Designing a nanobody against an (S)-ureidoglycine aminohydrolase cupin domain-containing protein

Target sequence: MSDRLIRFDKAAMEPETGAPDKAKVRSGRPTQKTWNFEDDGNGLFAGIWESSAGEWDVEYTEWEFFHILEGVSVLTEEGGEPVKLTAGDSFVIRPGFKGRWRVVEPTKKHYVVKV

Starting nanobody sequence: QVQLVETGGGLVQAGGSLRLSCAASGRTIKNYTIAWFRQAPGTEREFVALINLLGITNYADSVKGRFVISRDNDKNMAYLQMNSLKSEDTAIYYCGAVFSFSLVPPLSEDQYSYWGQGTQVTVSS

The site on the target spans strand residues E16, T17, G18, T34, N36, D39, F45, Y111 and V113, loop residues including E14, A19, D21, E59, T61 and V115, and a short helical stretch from K22 to K24. It mixes acidic side chains with aromatic and aliphatic ones. The starting nanobody reaches it mainly through its three binding loops, CDR1, CDR2 and CDR3.

All structures and effects on binding here come from computational prediction, so they are presumably reasonable guesses, but none has been measured. Residues are numbered sequentially along each chain, without an antibody numbering scheme. Every substitution is in the binder, and each trial is compared with the baseline, the best design up to that point.

1. Q: What does V104L do in CDR3? A: It is predicted to boost binding. The valine rests against the target's E59 alone, whereas leucine reaches T61 as well. The extra carbon plausibly lets it cover a little more of this target loop. V104L joins the baseline.

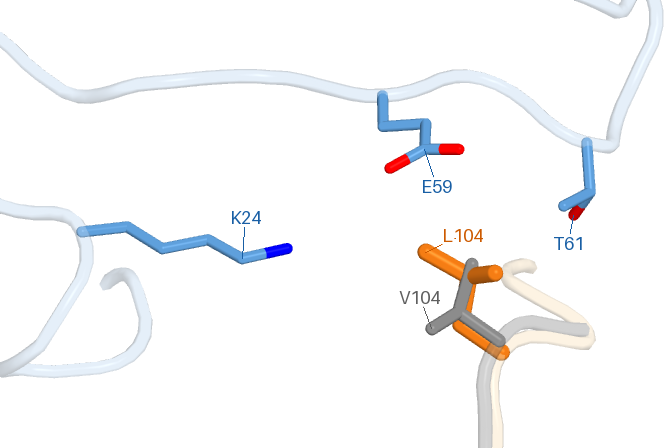
V104L beside the target's K24, E59 and T61, with the old side chain in gray, the new one in orange and target residues in blue. Only one of the repeated predictions is pictured each time, with dashes for its possible hydrogen bonds; only those that persist from model to model count as bonds in the text.

2. Q: How does L53I fare in CDR2? A: Predicted affinity is lower. In the baseline, leucine lies against the target's F45. Isoleucine keeps that contact and adds the target's V115, but the binder's F101 loses its own contact with V115. The two side chains are equally large and nonpolar, so the cost may come from isoleucine branching closer to the backbone and fitting differently among its neighbours. L53 stays.

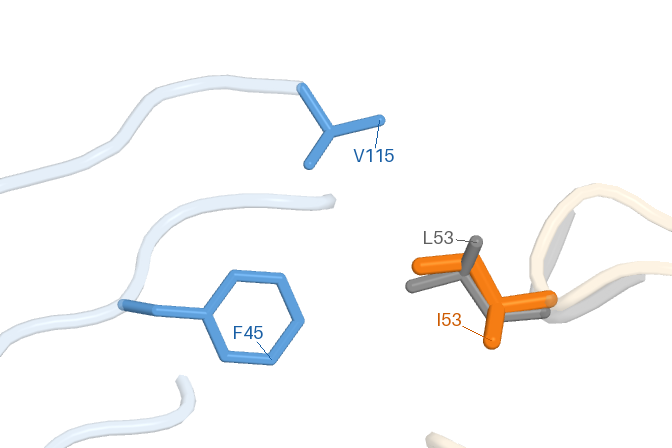
L53I with the target's F45 and V115.

3. Q: What happens with N31R in CDR1? A: The variant is expected to be a weaker binder. Asparagine hydrogen-bonds to the target's D39 and touches F45. Arginine still touches F45 and replaces the hydrogen bond with a salt bridge to D39. Pairing opposite charges looks attractive, but this long, flexible side chain may suit the space less well than a compact hydrogen-bonding one. The baseline is unchanged.

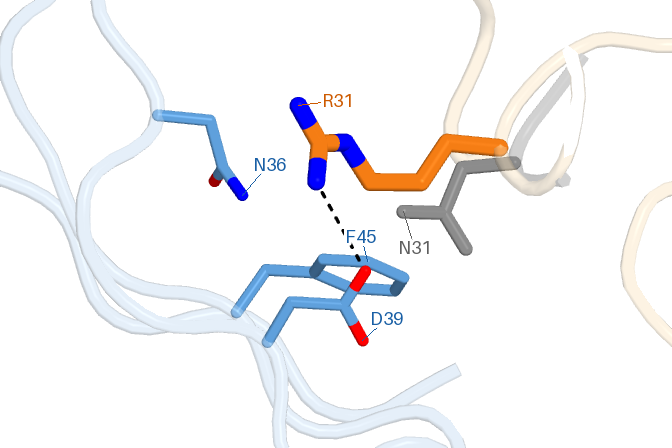
N31R with the target's N36, D39 and F45.

4. Q: What is the effect of R27G in CDR1? A: It is predicted to diminish binding. Arginine forms a salt bridge with the target's E16 and hydrogen bonds with the backbone of E14 and P15. Glycine has no side chain to offer and makes no lasting contact with the target. Losing those polar interactions is the likely cost, and R27 is kept.

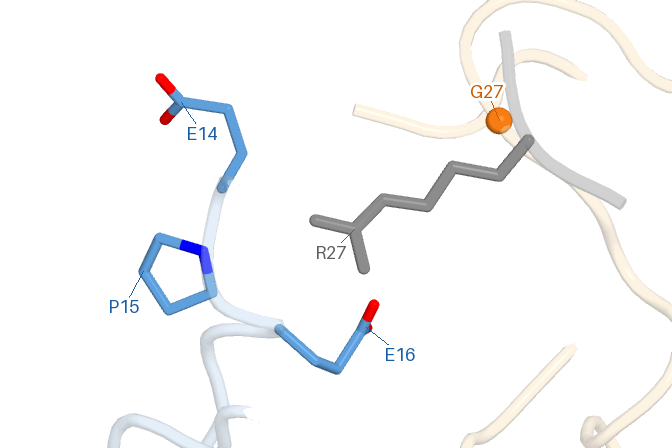
R27G with the target's E14, P15 and E16.

5. Q: How does Y32Q, also in CDR1, compare with the baseline? A: It is a much poorer predicted binder. Tyrosine both hydrogen-bonds to the target's E16 and lies against it, while glutamine keeps only the hydrogen bond. Elsewhere, the binder's N31 loses contact with the target's F45, and the binder's Y114 loses its hydrogen bond to E16. The aromatic ring therefore seems to supply packing and to help position other residues. Y32 stays.

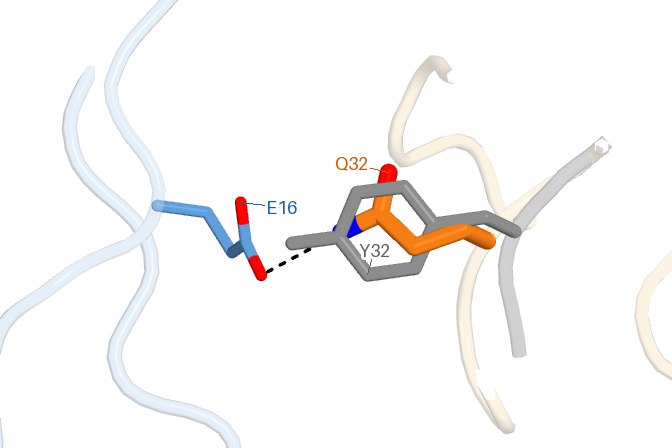
Y32Q with the target's E16.

6. Q: What about R27H? A: Predicted affinity is lower. Histidine only grazes the target's E16, with neither arginine's salt bridge nor its hydrogen bonds to the E14 and P15 backbone. The binder's Y114 also loses its hydrogen bond to E16. Histidine is shorter and mostly uncharged at neutral pH, so together with the glycine result this suggests that reach and positive charge matter here. The substitution is dropped.

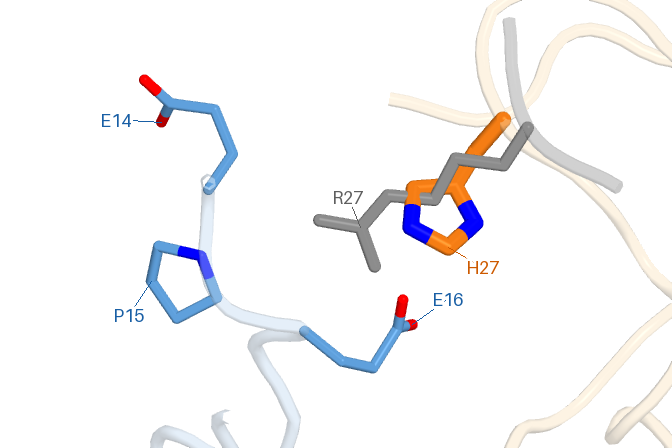
R27H with the target's E14, P15 and E16.

7. Q: What does F101I do in CDR3? A: It is predicted to diminish binding sharply. Phenylalanine spreads across the target's F45, E62, Y111, V113 and V115. Isoleucine retains F45, Y111 and V113 but misses E62 and V115. The binder's F99 gains contact with the target's N36, while the binder's Q111 loses its hydrogen bond to the target's D21. A smaller, branched side chain probably cannot fill this largely hydrophobic patch as a flat ring does. F101 stays.

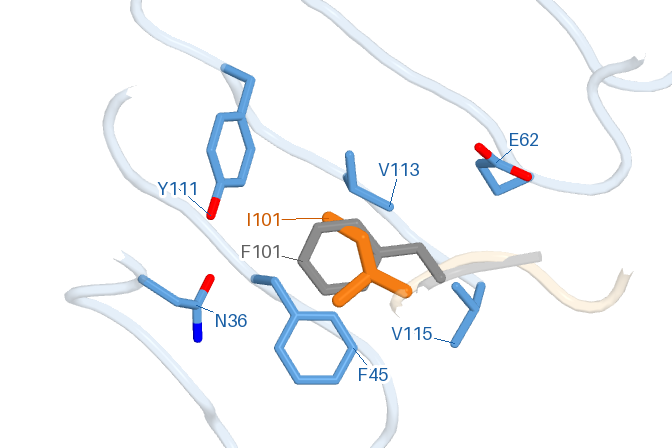
F101I with the target's N36, F45, E62, Y111, V113 and V115.

8. Q: And F101L? A: This variant is also expected to be a much weaker binder. Leucine touches only F45 and V113 on the target, giving up E62, Y111 and V115, and the binder's R27 loses its hydrogen bond to the target's P15 backbone. With both aliphatic replacements faring badly, hydrophobicity alone appears insufficient, and the ring's size and shape probably count. The baseline is unchanged.

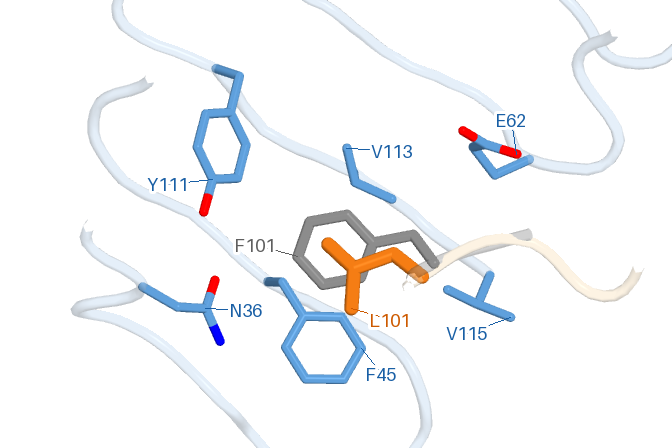
F101L with the target's N36, F45, E62, Y111, V113 and V115.

9. Q: What comes of R27I+F99I, in CDR1 and CDR3? A: Predicted affinity is far lower. I27 has no persistent target contact in place of arginine's salt bridge and hydrogen bonds. Position 99 leaves the target's E16 for F45 and V115 as the nanobody settles differently. The binder's K30 loses its salt bridge to the target's D39, and the binder's L53 and L54 come away from F45 and V115, respectively. Removing R27 is already costly alone, but the share due to each substitution here is unknown. Neither is kept.

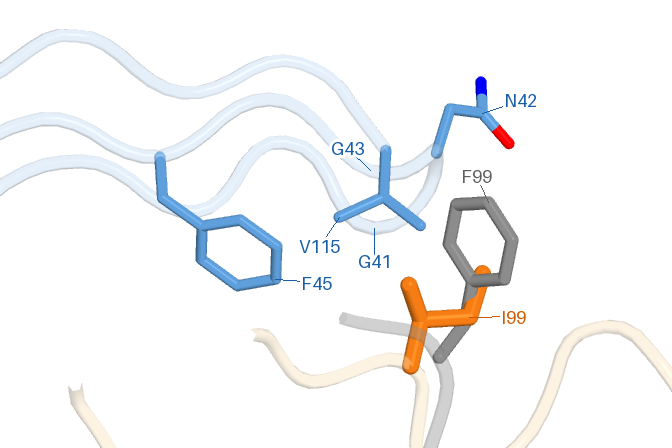
F99I with the target's G41, N42, G43, F45 and V115, with the old binder laid onto the new pose.

10. Q: What comes of F99R+L103T, both in CDR3? A: The pair is predicted to boost binding. Where phenylalanine leans on the target's E16, arginine forms salt bridges with both E16 and D39 and lies against N36 and F45. T103 gives up leucine's contact with the target's V115, keeps the backbone hydrogen bond to T61 and adds a side-chain hydrogen bond to it. The nanobody also repositions: its N31 gains packing with the target's D39 and G41, and its F101 with T34. Meanwhile the binder's R27 loses its hydrogen bonds to the target backbone, and K30 its salt bridge to D39. A positive charge between acidic residues and a hydroxyl beside a threonine both make chemical sense, but their effects cannot be separated. Both enter the baseline.

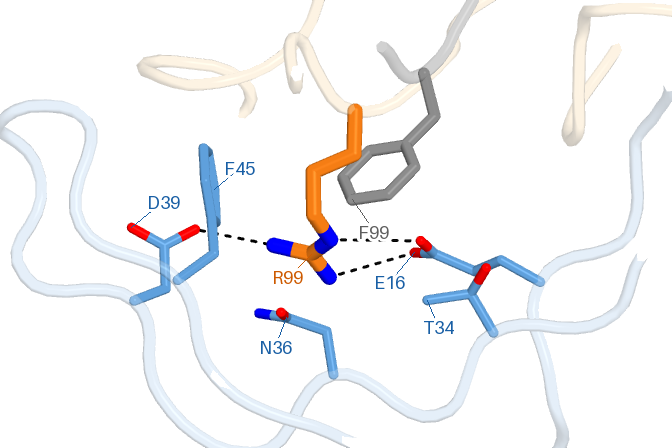
F99R with the target's E16, T34, N36, D39 and F45.

11. Q: How does F101L+S108Q fare in CDR3? A: It is a much poorer predicted binder. In the baseline, F101 covers the target's T34, F45, Y111 and V113, while S108 sits against D21 and hydrogen-bonds to it and to the K22 backbone. The variant cannot be placed reliably on the target, so its contacts are unknown. F101L alone is very costly in trial 8 and could account for this, which leaves the effect of S108Q open. Both are dropped.

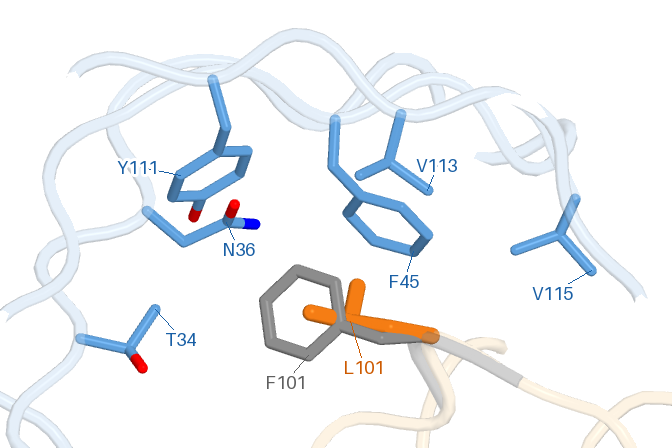
F101L with the target's T34, N36, F45, Y111, V113 and V115.

12. Q: What does N31S do in CDR1? A: Predicted affinity is higher. Serine keeps the hydrogen bond to the target's D39 and the contact with F45, although it sheds asparagine's packing against D39 and G41. The binder's L53 also regains contact with F45. Set beside the arginine result, this suggests that a small hydrogen-bond donor suits position 31, perhaps because it leaves room around F45. N31S is carried forward.

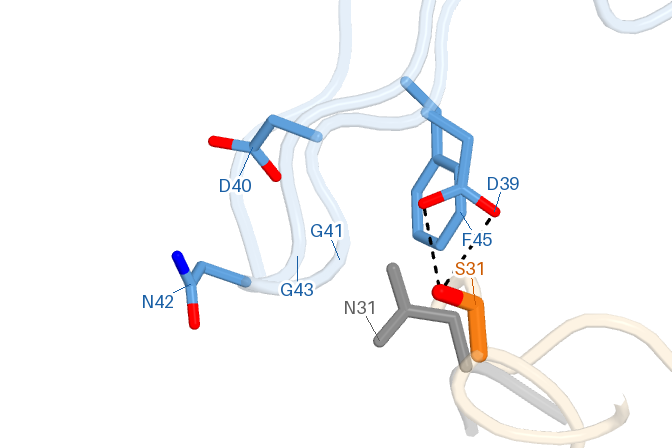
N31S with the target's D39, D40, G41, N42, G43 and F45.

13. Q: What happens with Y112N in CDR3? A: The variant is expected to be a far weaker binder. The tyrosine only brushes the target's T17, yet with asparagine the prediction finds no dependable binding arrangement. Direct contacts do not explain so large a loss. The ring may support the shape of CDR3 from within the nanobody, though that is only an inference. Y112 stays.

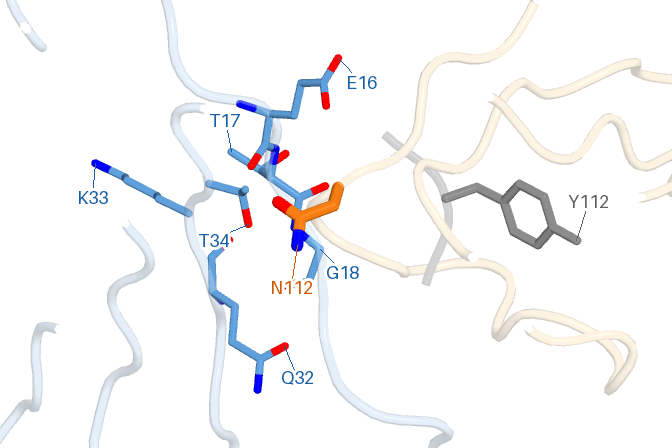
Y112N with the target's E16, T17, G18, Q32, K33 and T34, with the variant laid onto the earlier design's pose.

14. Q: What about D110V+Y112T in CDR3? A: The combination is predicted to diminish binding greatly. D110 makes a backbone-to-backbone hydrogen bond with the target's A19, whereas V110 has no stable target contact. T112 trades tyrosine's faint contact with T17 for a hydrogen bond and packing with the target's E16. The binding orientation changes, and the binder's K30, F101 and S102 lose their links to the target's G41, T34 and T61, respectively. This fits a structural role for Y112, but D110V may also contribute. The baseline is unchanged.

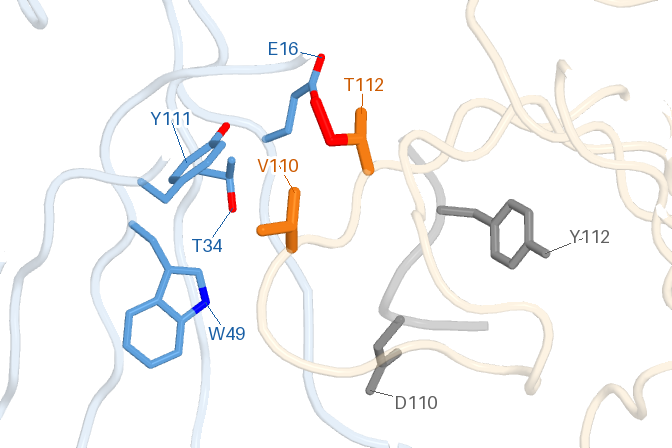
D110V+Y112T with the target's E16, T34, W49 and Y111, with the old binder laid onto the new pose.

15. Q: What is the effect of S108R in CDR3? A: It is a poorer predicted binder. Arginine stays against the target's D21 and forms a salt bridge with it, but loses serine's hydrogen bonds to D21 and the K22 backbone. As at position 31, a short hydroxyl-bearing side chain seems to fit better than a long charged one, even beside an aspartate. S108 is kept.

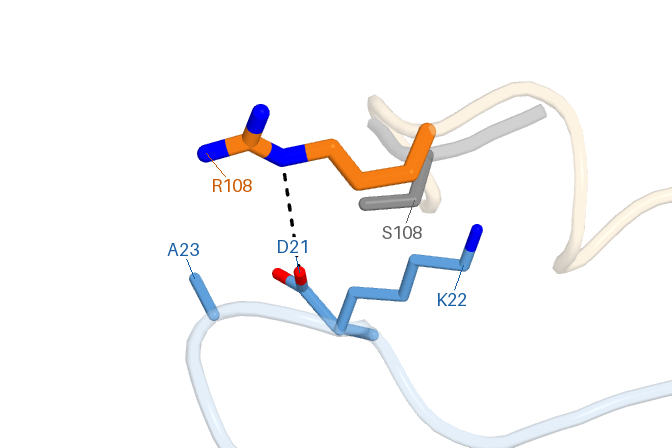
S108R with the target's D21, K22 and A23.

16. Q: How does R27E+F101H, in CDR1 and CDR3, compare with the baseline? A: Predicted affinity is far lower. E27 puts a negative charge where arginine pairs with the target's E16, and holds no regular contact. H101 leaves the target's T34, F45, Y111 and V113 and only skims N36 and D39. As the nanobody moves, its Y32 loses both its hydrogen bond and its packing with E16, and its S108 no longer nestles against D21. Charge repulsion and a smaller, more polar ring are both plausible causes, and this trial cannot distinguish them. Neither substitution is kept.

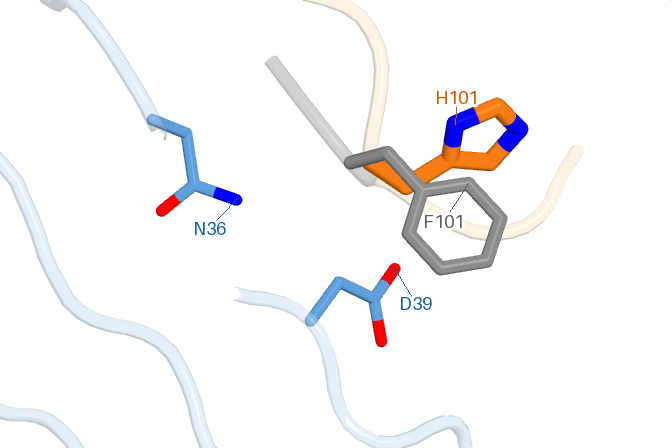
F101H with the target's N36 and D39, with the old binder laid onto the new pose.

17. Q: What does L104S do in CDR3? A: Predicted binding is about the same. Leucine lies against the target's E59 and T61, while serine makes only glancing contact with them. The contacts do not explain why leucine beats valine in trial 1 yet ties with serine here. The baseline has changed since then, and its T103 side chain may make this packing less important by bonding to T61. L104 stays.

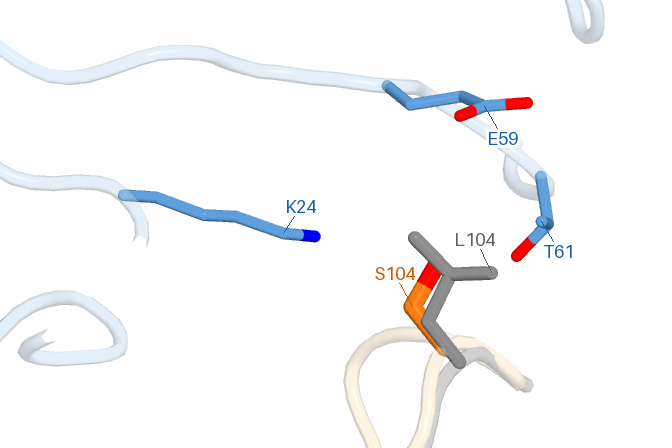
L104S with the target's K24, E59 and T61.

18. Q: What does D110G do in CDR3? A: Predicted affinity is essentially unchanged. Glycine preserves the backbone-to-backbone hydrogen bond with the target's A19, which needs no side chain. The aspartate's charge thus appears dispensable, although this does not show that valine would be tolerated in trial 14. The baseline keeps D110.

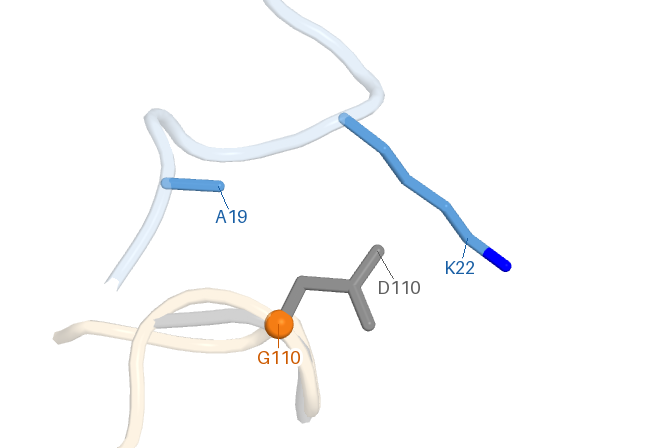
D110G with the target's A19 and K22.

The best design overall is the baseline reached in trial 12, carrying N31S+F99R+L103T+V104L. It is expected to be a far stronger binder than the starting nanobody, and its interface is predicted with confidence.

Final nanobody sequence: QVQLVETGGGLVQAGGSLRLSCAASGRTIKSYTIAWFRQAPGTEREFVALINLLGITNYADSVKGRFVISRDNDKNMAYLQMNSLKSEDTAIYYCGAVRSFSTLPPLSEDQYSYWGQGTQVTVSS

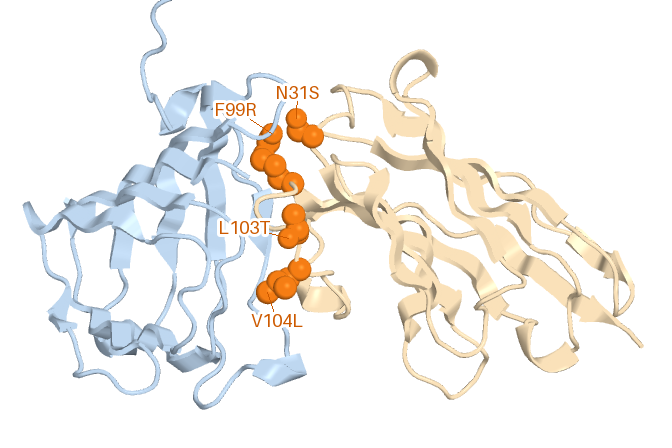
The whole final complex, with the target in pale blue, the binder in pale orange and the side chains that differ from the start as orange spheres.

What does this target want from a binder? At the acidic pair formed by the target's E16 and D39, the predictions favor a mix of charge and hydrogen bonding. The binder's R27 pairs with E16, and its Y32 supplies both a hydroxyl and a ring against the same residue, joined by the untested Y114. R99 bridges E16 and D39, though its predicted benefit is seen only together with T103, which hydrogen-bonds to the target's T61.

On the patch formed by the target's T34, F45, Y111 and V113, the predictions favor phenylalanine at binder position 101, with leucine preferred to isoleucine at nearby position 53. They favor small serines at binder positions 31 and 108, hydrogen-bonding to the target's D39 and D21, respectively. They also favor keeping the binder's Y112 despite its slight direct contact. Positions 104 and 110 look more forgiving, accepting serine and glycine, respectively, in the final design.

The changes to avoid, according to these predictions, are removing the charge at 27, replacing the rings at 32, 101 or 112 with smaller side chains, and putting arginine at 31 or 108, where a new salt bridge comes with lower predicted affinity.